# Substitutions in a Three-Helix Minibinder Against Peptide Methionine Sulfoxide Reductase MsrA

Target, peptide methionine sulfoxide reductase MsrA (possibly one domain of it): MENLSPQSEATIEKATFAGGCFWCMVKPFHKYEGVLEVVSGYTGGHVPNPTYEQVCSETTGHYEAVQVTFDSAIISYPEILDIFWQSVDPTDAGGQFGDRGSSYKTAIFYHSEKQKEQAQQSKEKTQNSGPFQLPIVTPILPAQEFYPAEDYHQDYYKKNPSHYGRYFVGSGRAGFLERHWKKEAE

Starting binder, a 67-residue minibinder: HMSFEEFVDKMLDLAMQIQVSDDPDEPMKELDELMEEARKYIEDEEELKQLEELYEFIKELYEKRKQ

In silico complex, binder last:
Amino acid sequence: MENLSPQSEATIEKATFAGGCFWCMVKPFHKYEGVLEVVSGYTGGHVPNPTYEQVCSETTGHYEAVQVTFDSAIISYPEILDIFWQSVDPTDAGGQFGDRGSSYKTAIFYHSEKQKEQAQQSKEKTQNSGPFQLPIVTPILPAQEFYPAEDYHQDYYKKNPSHYGRYFVGSGRAGFLERHWKKEAE
Amino acid sequence: HMSFEEFVDKMLDLAMQIQVSDDPDEPMKELDELMEEARKYIEDEEELKQLEELYEFIKELYEKRKQ
Repeated sequence: MENLSPQSEATIEKATFAGGCFWCMVKPFHKYEGVLEVVSGYTGGHVPNPTYEQVCSETTGHYEAVQVTFDSAIISYPEILDIFWQSVDPTDAGGQFGDRGSSYKTAIFYHSEKQKEQAQQSKEKTQNSGPFQLPIVTPILPAQEFYPAEDYHQDYYKKNPSHYGRYFVGSGRAGFLERHWKKEAE
Repeated sequence: HMSFEEFVDKMLDLAMQIQVSDDPDEPMKELDELMEEARKYIEDEEELKQLEELYEFIKELYEKRKQ
């Protein structure tokens, strides 16, 4: 039988993040051992079962977000948070890069009081020791219902890499991440 | 040997270097070599078309850096 049982679920957790365009938020998590699934979707708003177009209209209160399912015995929530900070501009109060509006803002959605405390500590650490000169404005919010996006949006970077690449580089996200994280290591 | 996904990953890494590097000529040379390799090993026409489109976009970024 499968290696997934009720007892093994004790180490399986979810982490939910908004970091702007959810096409760009999947790949950073997928490459790490212990990350079991990354789903693109919508959360934080008041409209149930929203469509992509409804969320883009900014009338639903939803963020574009990803939900990461991970094994905490292999990769910790603080390590998942570090990936998040390396994927966004957390000092941008109006969106992310070329994408402006409330649905593209950053947020951390915690699933437990322990996650809330860890997110608060991680935010303070990143502010003090990370590459950002401006205040981190990313809110730490309780998790709400997560609505998976339409199938077309799932794993978009694999399905349409030309369009994904033009967006990832052309929006300014790629250059921002390279300047803040890889340039420091060089 | 490299998969389609691996070619995409490497091309995007080179694009980032071309966009911000002090010397974009070196990553551009690596990109040219990578695309030659992709043409040799990628048999799926749609996959190759995707790589060619991405390659041409990155060349445009490079050309803007040289202006």

The structures, contacts and binding effects described here are all model predictions, and experiments could show something different.

Round 1. The first substitution was L61F, in helix 3 of the binder. Grafting L61F onto the starting design, the first lead, was predicted to leave its grip on the target unchanged, so L61 was kept. Leucine and phenylalanine are both nonpolar, but phenylalanine is larger and aromatic. Neither version gave a reliable placement of the binder on the target, so no contact can be credited to either side chain, and the result says little about what position 61 does.

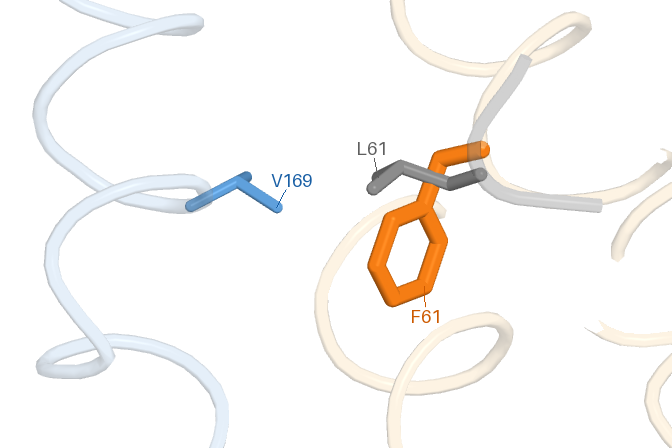
Close-up of L61F, with the old side chain in gray, the new one in orange and the target's V169 in blue. Only one of the repeated predictions is pictured each time, with dashes for its possible hydrogen bonds; some don't hold up in repeat predictions, and the text doesn't count them.

Round 2. The next substitution was L54S, also in helix 3. What the L54S variant did to predicted binding, relative to the current lead, was reduce it, and L54 stayed. The change replaced a sizeable nonpolar side chain with a small polar one. With no dependable placement before or after, the model offered no contact to explain the loss. One possible inference is that position 54 benefits from a nonpolar side chain, whether for the binder's own packing or for the interface.

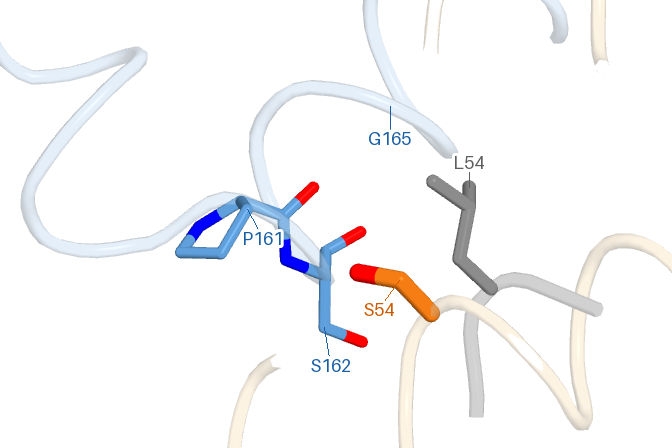
Close-up of L54S, with the target's P161, S162 and G165.

Round 3. L12Y moved attention to helix 1. Relative to the current lead, L12Y was predicted to disfavor complex formation with the target, and L12 was retained. Tyrosine is bulkier than leucine and brings an aromatic ring with a polar hydroxyl. The binder was again not placed reliably with either residue, so the contacts cannot say why tyrosine fared worse. Its extra size is a plausible cause, but only that.

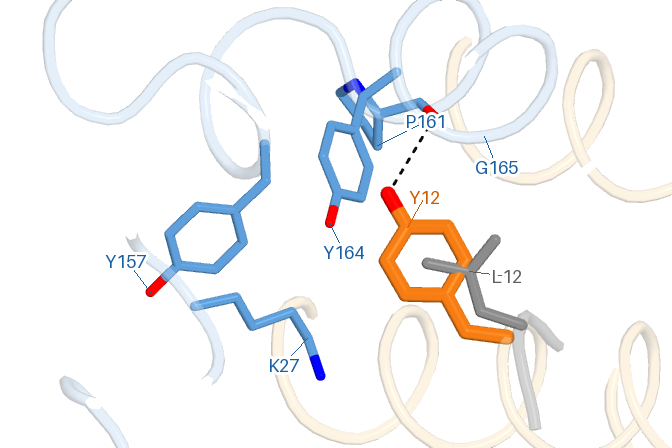
Close-up of L12Y, with the target's K27, Y157, P161, Y164 and G165.

Round 4. M16G, one helical turn further along helix 1, removed a long, flexible nonpolar side chain and left only a hydrogen in its place. The M16G variant was expected to bind the target much more tightly than the current lead, and it became the new lead. M16 had come with no trustworthy placement. With G16 the model settled on one, in which the glycine lies lightly against the target's A174, G175 and E178. Since G16 itself contributes so little contact, the likeliest benefit is the space it frees, letting helix 1 sit close to this part of the target.

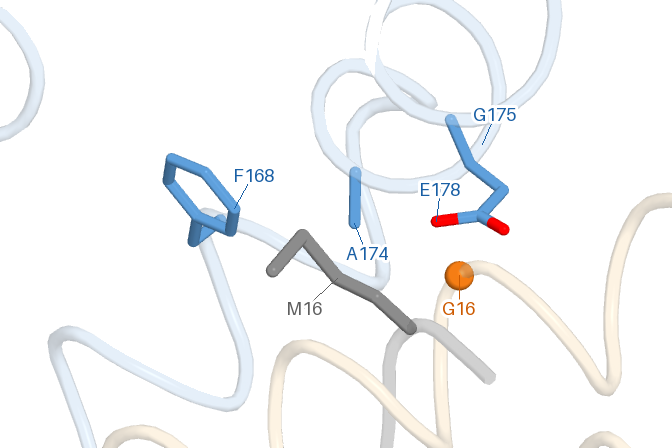
Close-up of M16G, with the target's F168, A174, G175 and E178.

Round 5. L12I returned to position 12, now in the G16 background. The L12I variant of the binder was predicted to gain affinity, and it was carried forward as the current lead. L12 had rested against the target's G165 and F168. I12 kept both of those contacts and added Y164 and V169. Leucine and isoleucine are equally greasy and have the same number of atoms, so the gain probably reflects shape: isoleucine's branch sits closer to the backbone, which seems to suit this nonpolar patch.

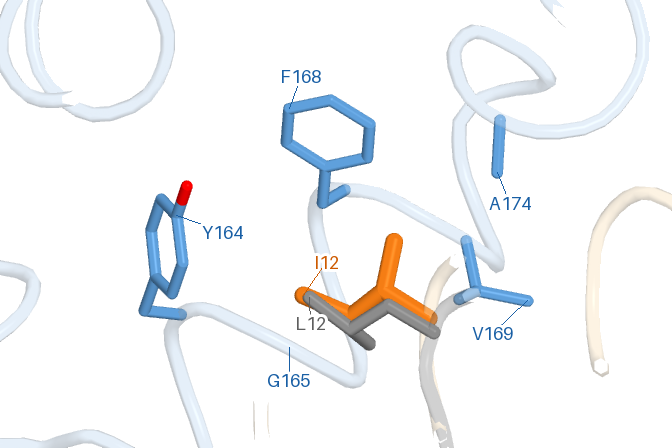
Close-up of L12I, with the target's Y164, G165, F168, V169 and A174.

Round 6. K29R was a substitution in helix 2. Grafting K29R onto the current lead was predicted to leave its grip on the target essentially unchanged, and K29 was kept. Lysine and arginine are both long and positively charged, and neither made a lasting contact with the target here. Elsewhere, the binder's Q19 lost its contact with the target's G175, yet the prediction hardly moved. The simplest reading is that position 29 lies outside the working interface.

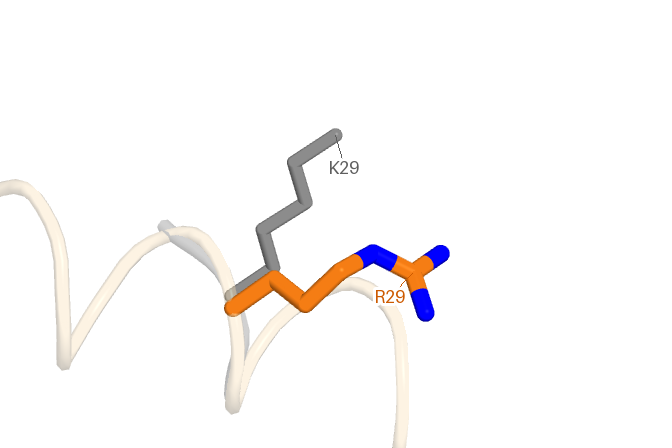
Close-up of K29R, where no target residue lies close enough to be drawn.

Round 7. D13E lengthened an acidic side chain in helix 1 without changing its charge. What the D13E variant did to predicted binding, relative to the current lead, was essentially nothing, so D13 remained. D13 had formed a salt bridge with the target's K182. E13 lost that pairing and only grazed the target's E178, which carries the same negative charge. That the outcome held steady suggests that the salt bridge contributes modestly in this model, or that its loss was offset in some way the contacts do not reveal.

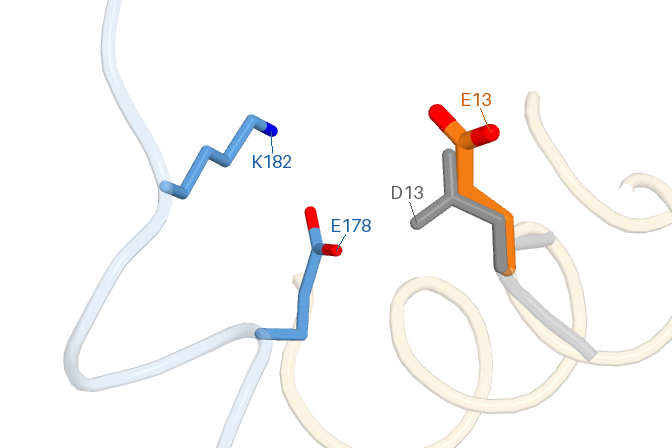
Close-up of D13E, with the target's E178 and K182.

Round 8. Q17R put a positive charge on helix 1 in place of a neutral polar side chain. Relative to the current lead, Q17R was predicted to leave complex formation with the target about as it was, and Q17 was retained. Both Q17 and R17 lay against the target's E178. An arginine beside a glutamate might be expected to form a salt bridge, but none appeared in the model. The unchanged contact fits the unchanged prediction.

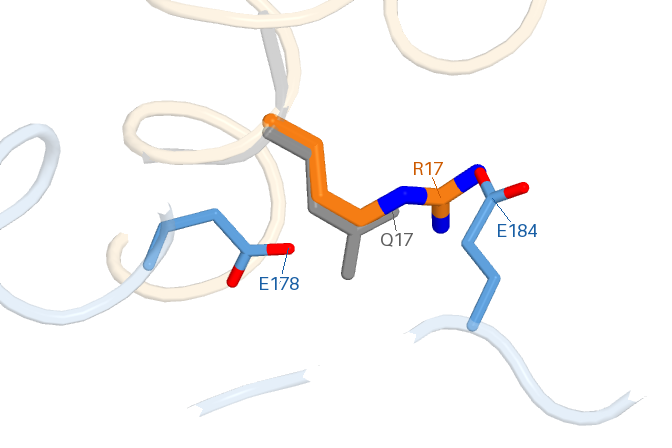
Close-up of Q17R, with the target's E178 and E184.

Round 9. L54D brought a negatively charged side chain to position 54 in helix 3. The L54D variant was expected to bind the target far more weakly than the current lead, and L54 stayed. With the binder now placed, L54 could be seen resting against the target's G165 and R166. D54 gave up the G165 contact but formed a salt bridge with R166 and touched and hydrogen-bonded S162. Nearby, the binder's V8 gained contact with the target's P161, and Q50 exchanged a hydrogen bond to the backbone of S162 for one to its side chain. Meanwhile E53 lost its hydrogen bond to S162, and F57 lost its contact with G170. The new polar contacts apparently did not repay the loss of nonpolar packing around position 54.

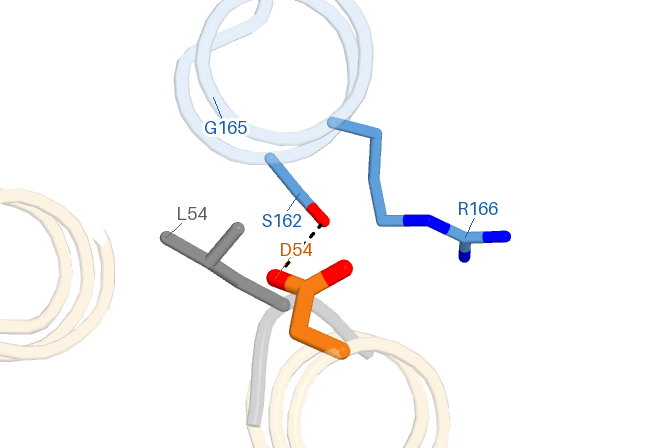
Close-up of L54D, with the target's S162, G165 and R166.

Round 10. L54Y tried a large aromatic side chain at the same position. The L54Y variant of the binder was predicted to lose a great deal of affinity, and L54 was kept once more. Where L54 had contacted the target's G165 and R166, the tyrosine variant no longer gave a dependable placement at all. Tyrosine can make nonpolar contacts, so polarity alone is an unconvincing explanation. Its greater bulk may be more than this spot can take.

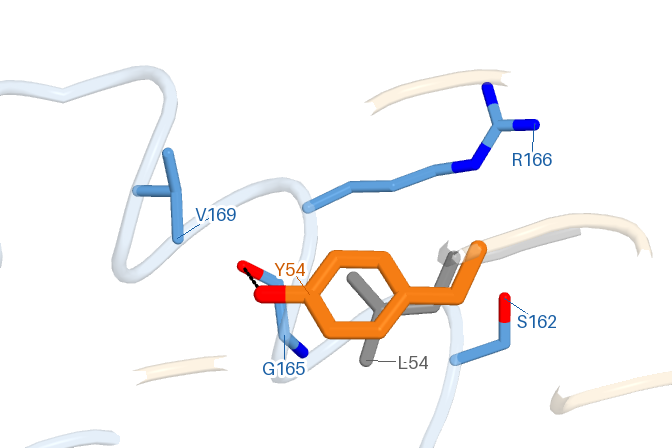
Close-up of L54Y, with the target's S162, G165, R166 and V169.

Round 11. E53F, next door in helix 3, exchanged an acidic side chain for a nonpolar aromatic one. Grafting E53F onto the current lead was predicted to loosen its grip on the target, and E53 remained. E53 had hydrogen-bonded to the target's S162. F53 instead lay against S162 and R166, while the binder's Q50 gained a hydrogen bond to the side chain of S162. More surface contact therefore did not mean a better prediction. Phenylalanine cannot replace glutamate's hydrogen bond or its charge, which may be what mattered beside a polar serine and a positively charged arginine.

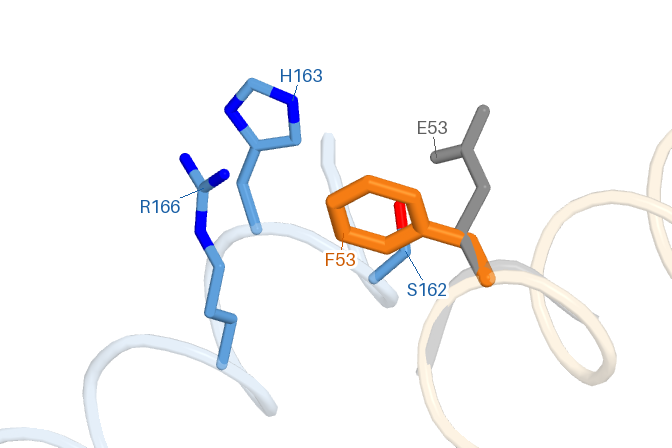
Close-up of E53F, with the target's S162, H163 and R166.

Round 12. F57Q made the opposite kind of change one turn further along helix 3, replacing an aromatic side chain with a polar one. What the F57Q variant did to predicted binding, relative to the current lead, was reduce it severely, so F57 was retained. F57 had covered the target's R166, V169 and G170. Q57 still touched R166 and gained a hydrogen bond to its backbone, but lost V169 and G170. The likely reason is the lost nonpolar contact, which one hydrogen bond did not make good.

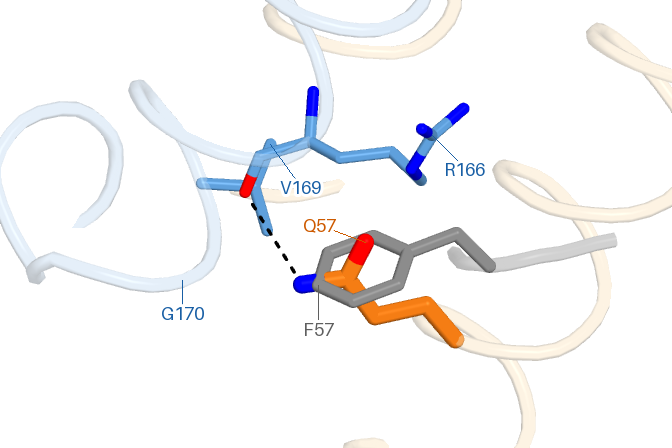
Close-up of F57Q, with the target's R166, V169 and G170.

Round 13. L54E returned to position 54 with an acidic side chain longer than aspartate. Relative to the current lead, L54E was predicted to disfavor complex formation with the target strongly, and L54 held its place. The firm contacts of L54 with the target's G165 and R166 gave way to glancing ones with S162, G165 and R166. Despite the opposite charges of glutamate and R166, no salt bridge formed. As with aspartate, a charged side chain seems a poor substitute for leucine's nonpolar bulk.

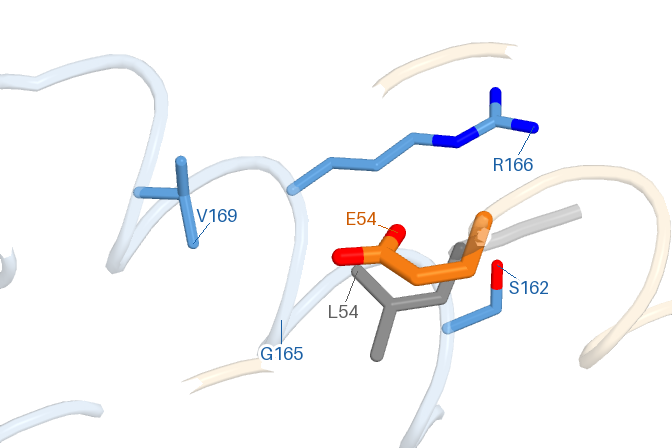
Close-up of L54E, with the target's S162, G165, R166 and V169.

Round 14. A15G trimmed a small side chain in helix 1, beside the glycine already at position 16. The A15G variant was expected to bind the target more tightly than the current lead, and it became the new lead. A15 had sat against the target's V169, whereas G15 made only faint contact there. The binder's Q19 also lost its contact with the target's G175 and its hydrogen bond to that residue's backbone. These losses do not explain a gain. Less crowding where helix 1 meets the target is a possible cause, but the contacts do not demonstrate it.

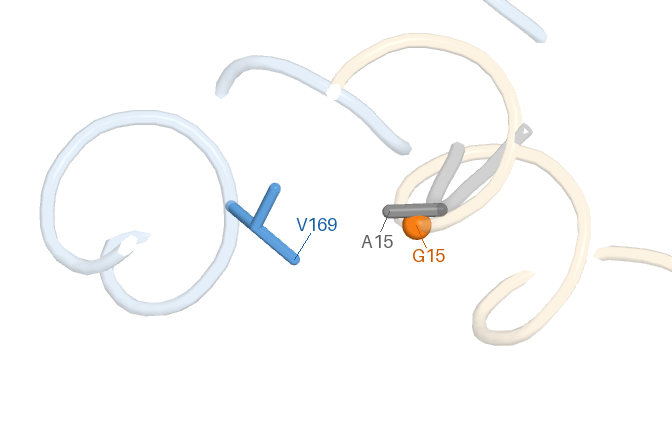
Close-up of A15G, with the target's V169.

Round 15. I18V shortened a branched nonpolar side chain in helix 1. The I18V variant of the binder was predicted to keep its affinity, about level with the current lead, and I18 was kept. Neither isoleucine nor valine made a lasting contact with the target. A slight trim to a side chain that stays away from the interface would be expected to matter little.

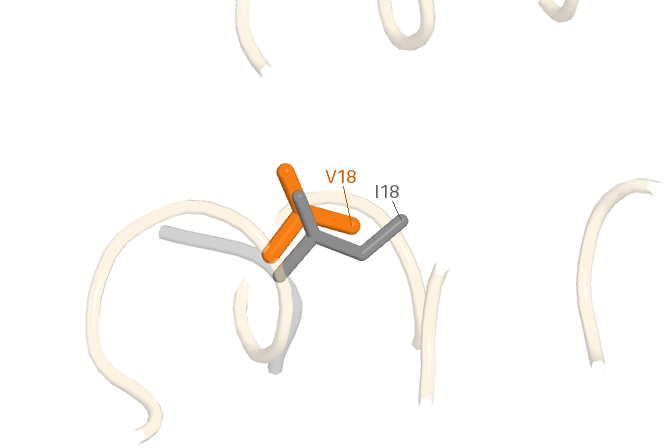
Close-up of I18V, where no target residue lies close enough to be drawn.

The best design overall was therefore the one from round 14, which carries L12I, A15G and M16G and is predicted to bind far better than the starting binder. Its sequence is: HMSFEEFVDKMIDLGGQIQVSDDPDEPMKELDELMEEARKYIEDEEELKQLEELYEFIKELYEKRKQ

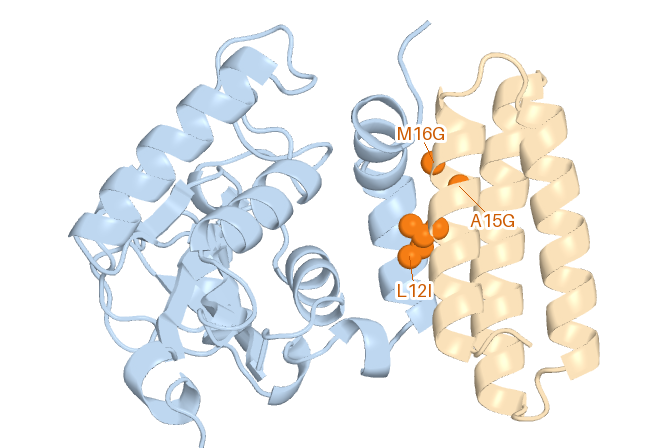
The whole final complex, with the target in pale blue, the binder in pale orange and the side chains that differ from the start as orange spheres.

What this target wants, as far as the predictions show, is a binder that lays two helices against the helical surface running from P161 to K182. In helix 3, the predictions favor leucine at 54, against G165 and R166: serine, aspartate, glutamate and tyrosine all fared worse, although serine was tried before the binder had a reliable placement. They also favor an aromatic residue at 57, over R166, V169 and G170, and glutamate at 53, hydrogen-bonded to S162, though each of these rests on a single substitution.

In helix 1, position 12 favors a branched nonpolar side chain against Y164, G165, F168 and V169. Isoleucine was preferred to leucine, while tyrosine did worse in the earlier, unplaced background. Positions 15 and 16 favor glycine, most clearly at 16, where the helix passes close to the target. Charge appears to be secondary: D13 pairs with K182, yet losing that pairing cost little. F4 against P161, D9 paired with K27, and V20 against G175, E178 and R179 complete the modelled interface, but their importance was never tested by substitution.

The main things to avoid are polar, charged or oversized side chains at 54, loss of the aromatic ring at 57, and bulk at 16. New hydrogen bonds or salt bridges should not be assumed to repay lost nonpolar contact.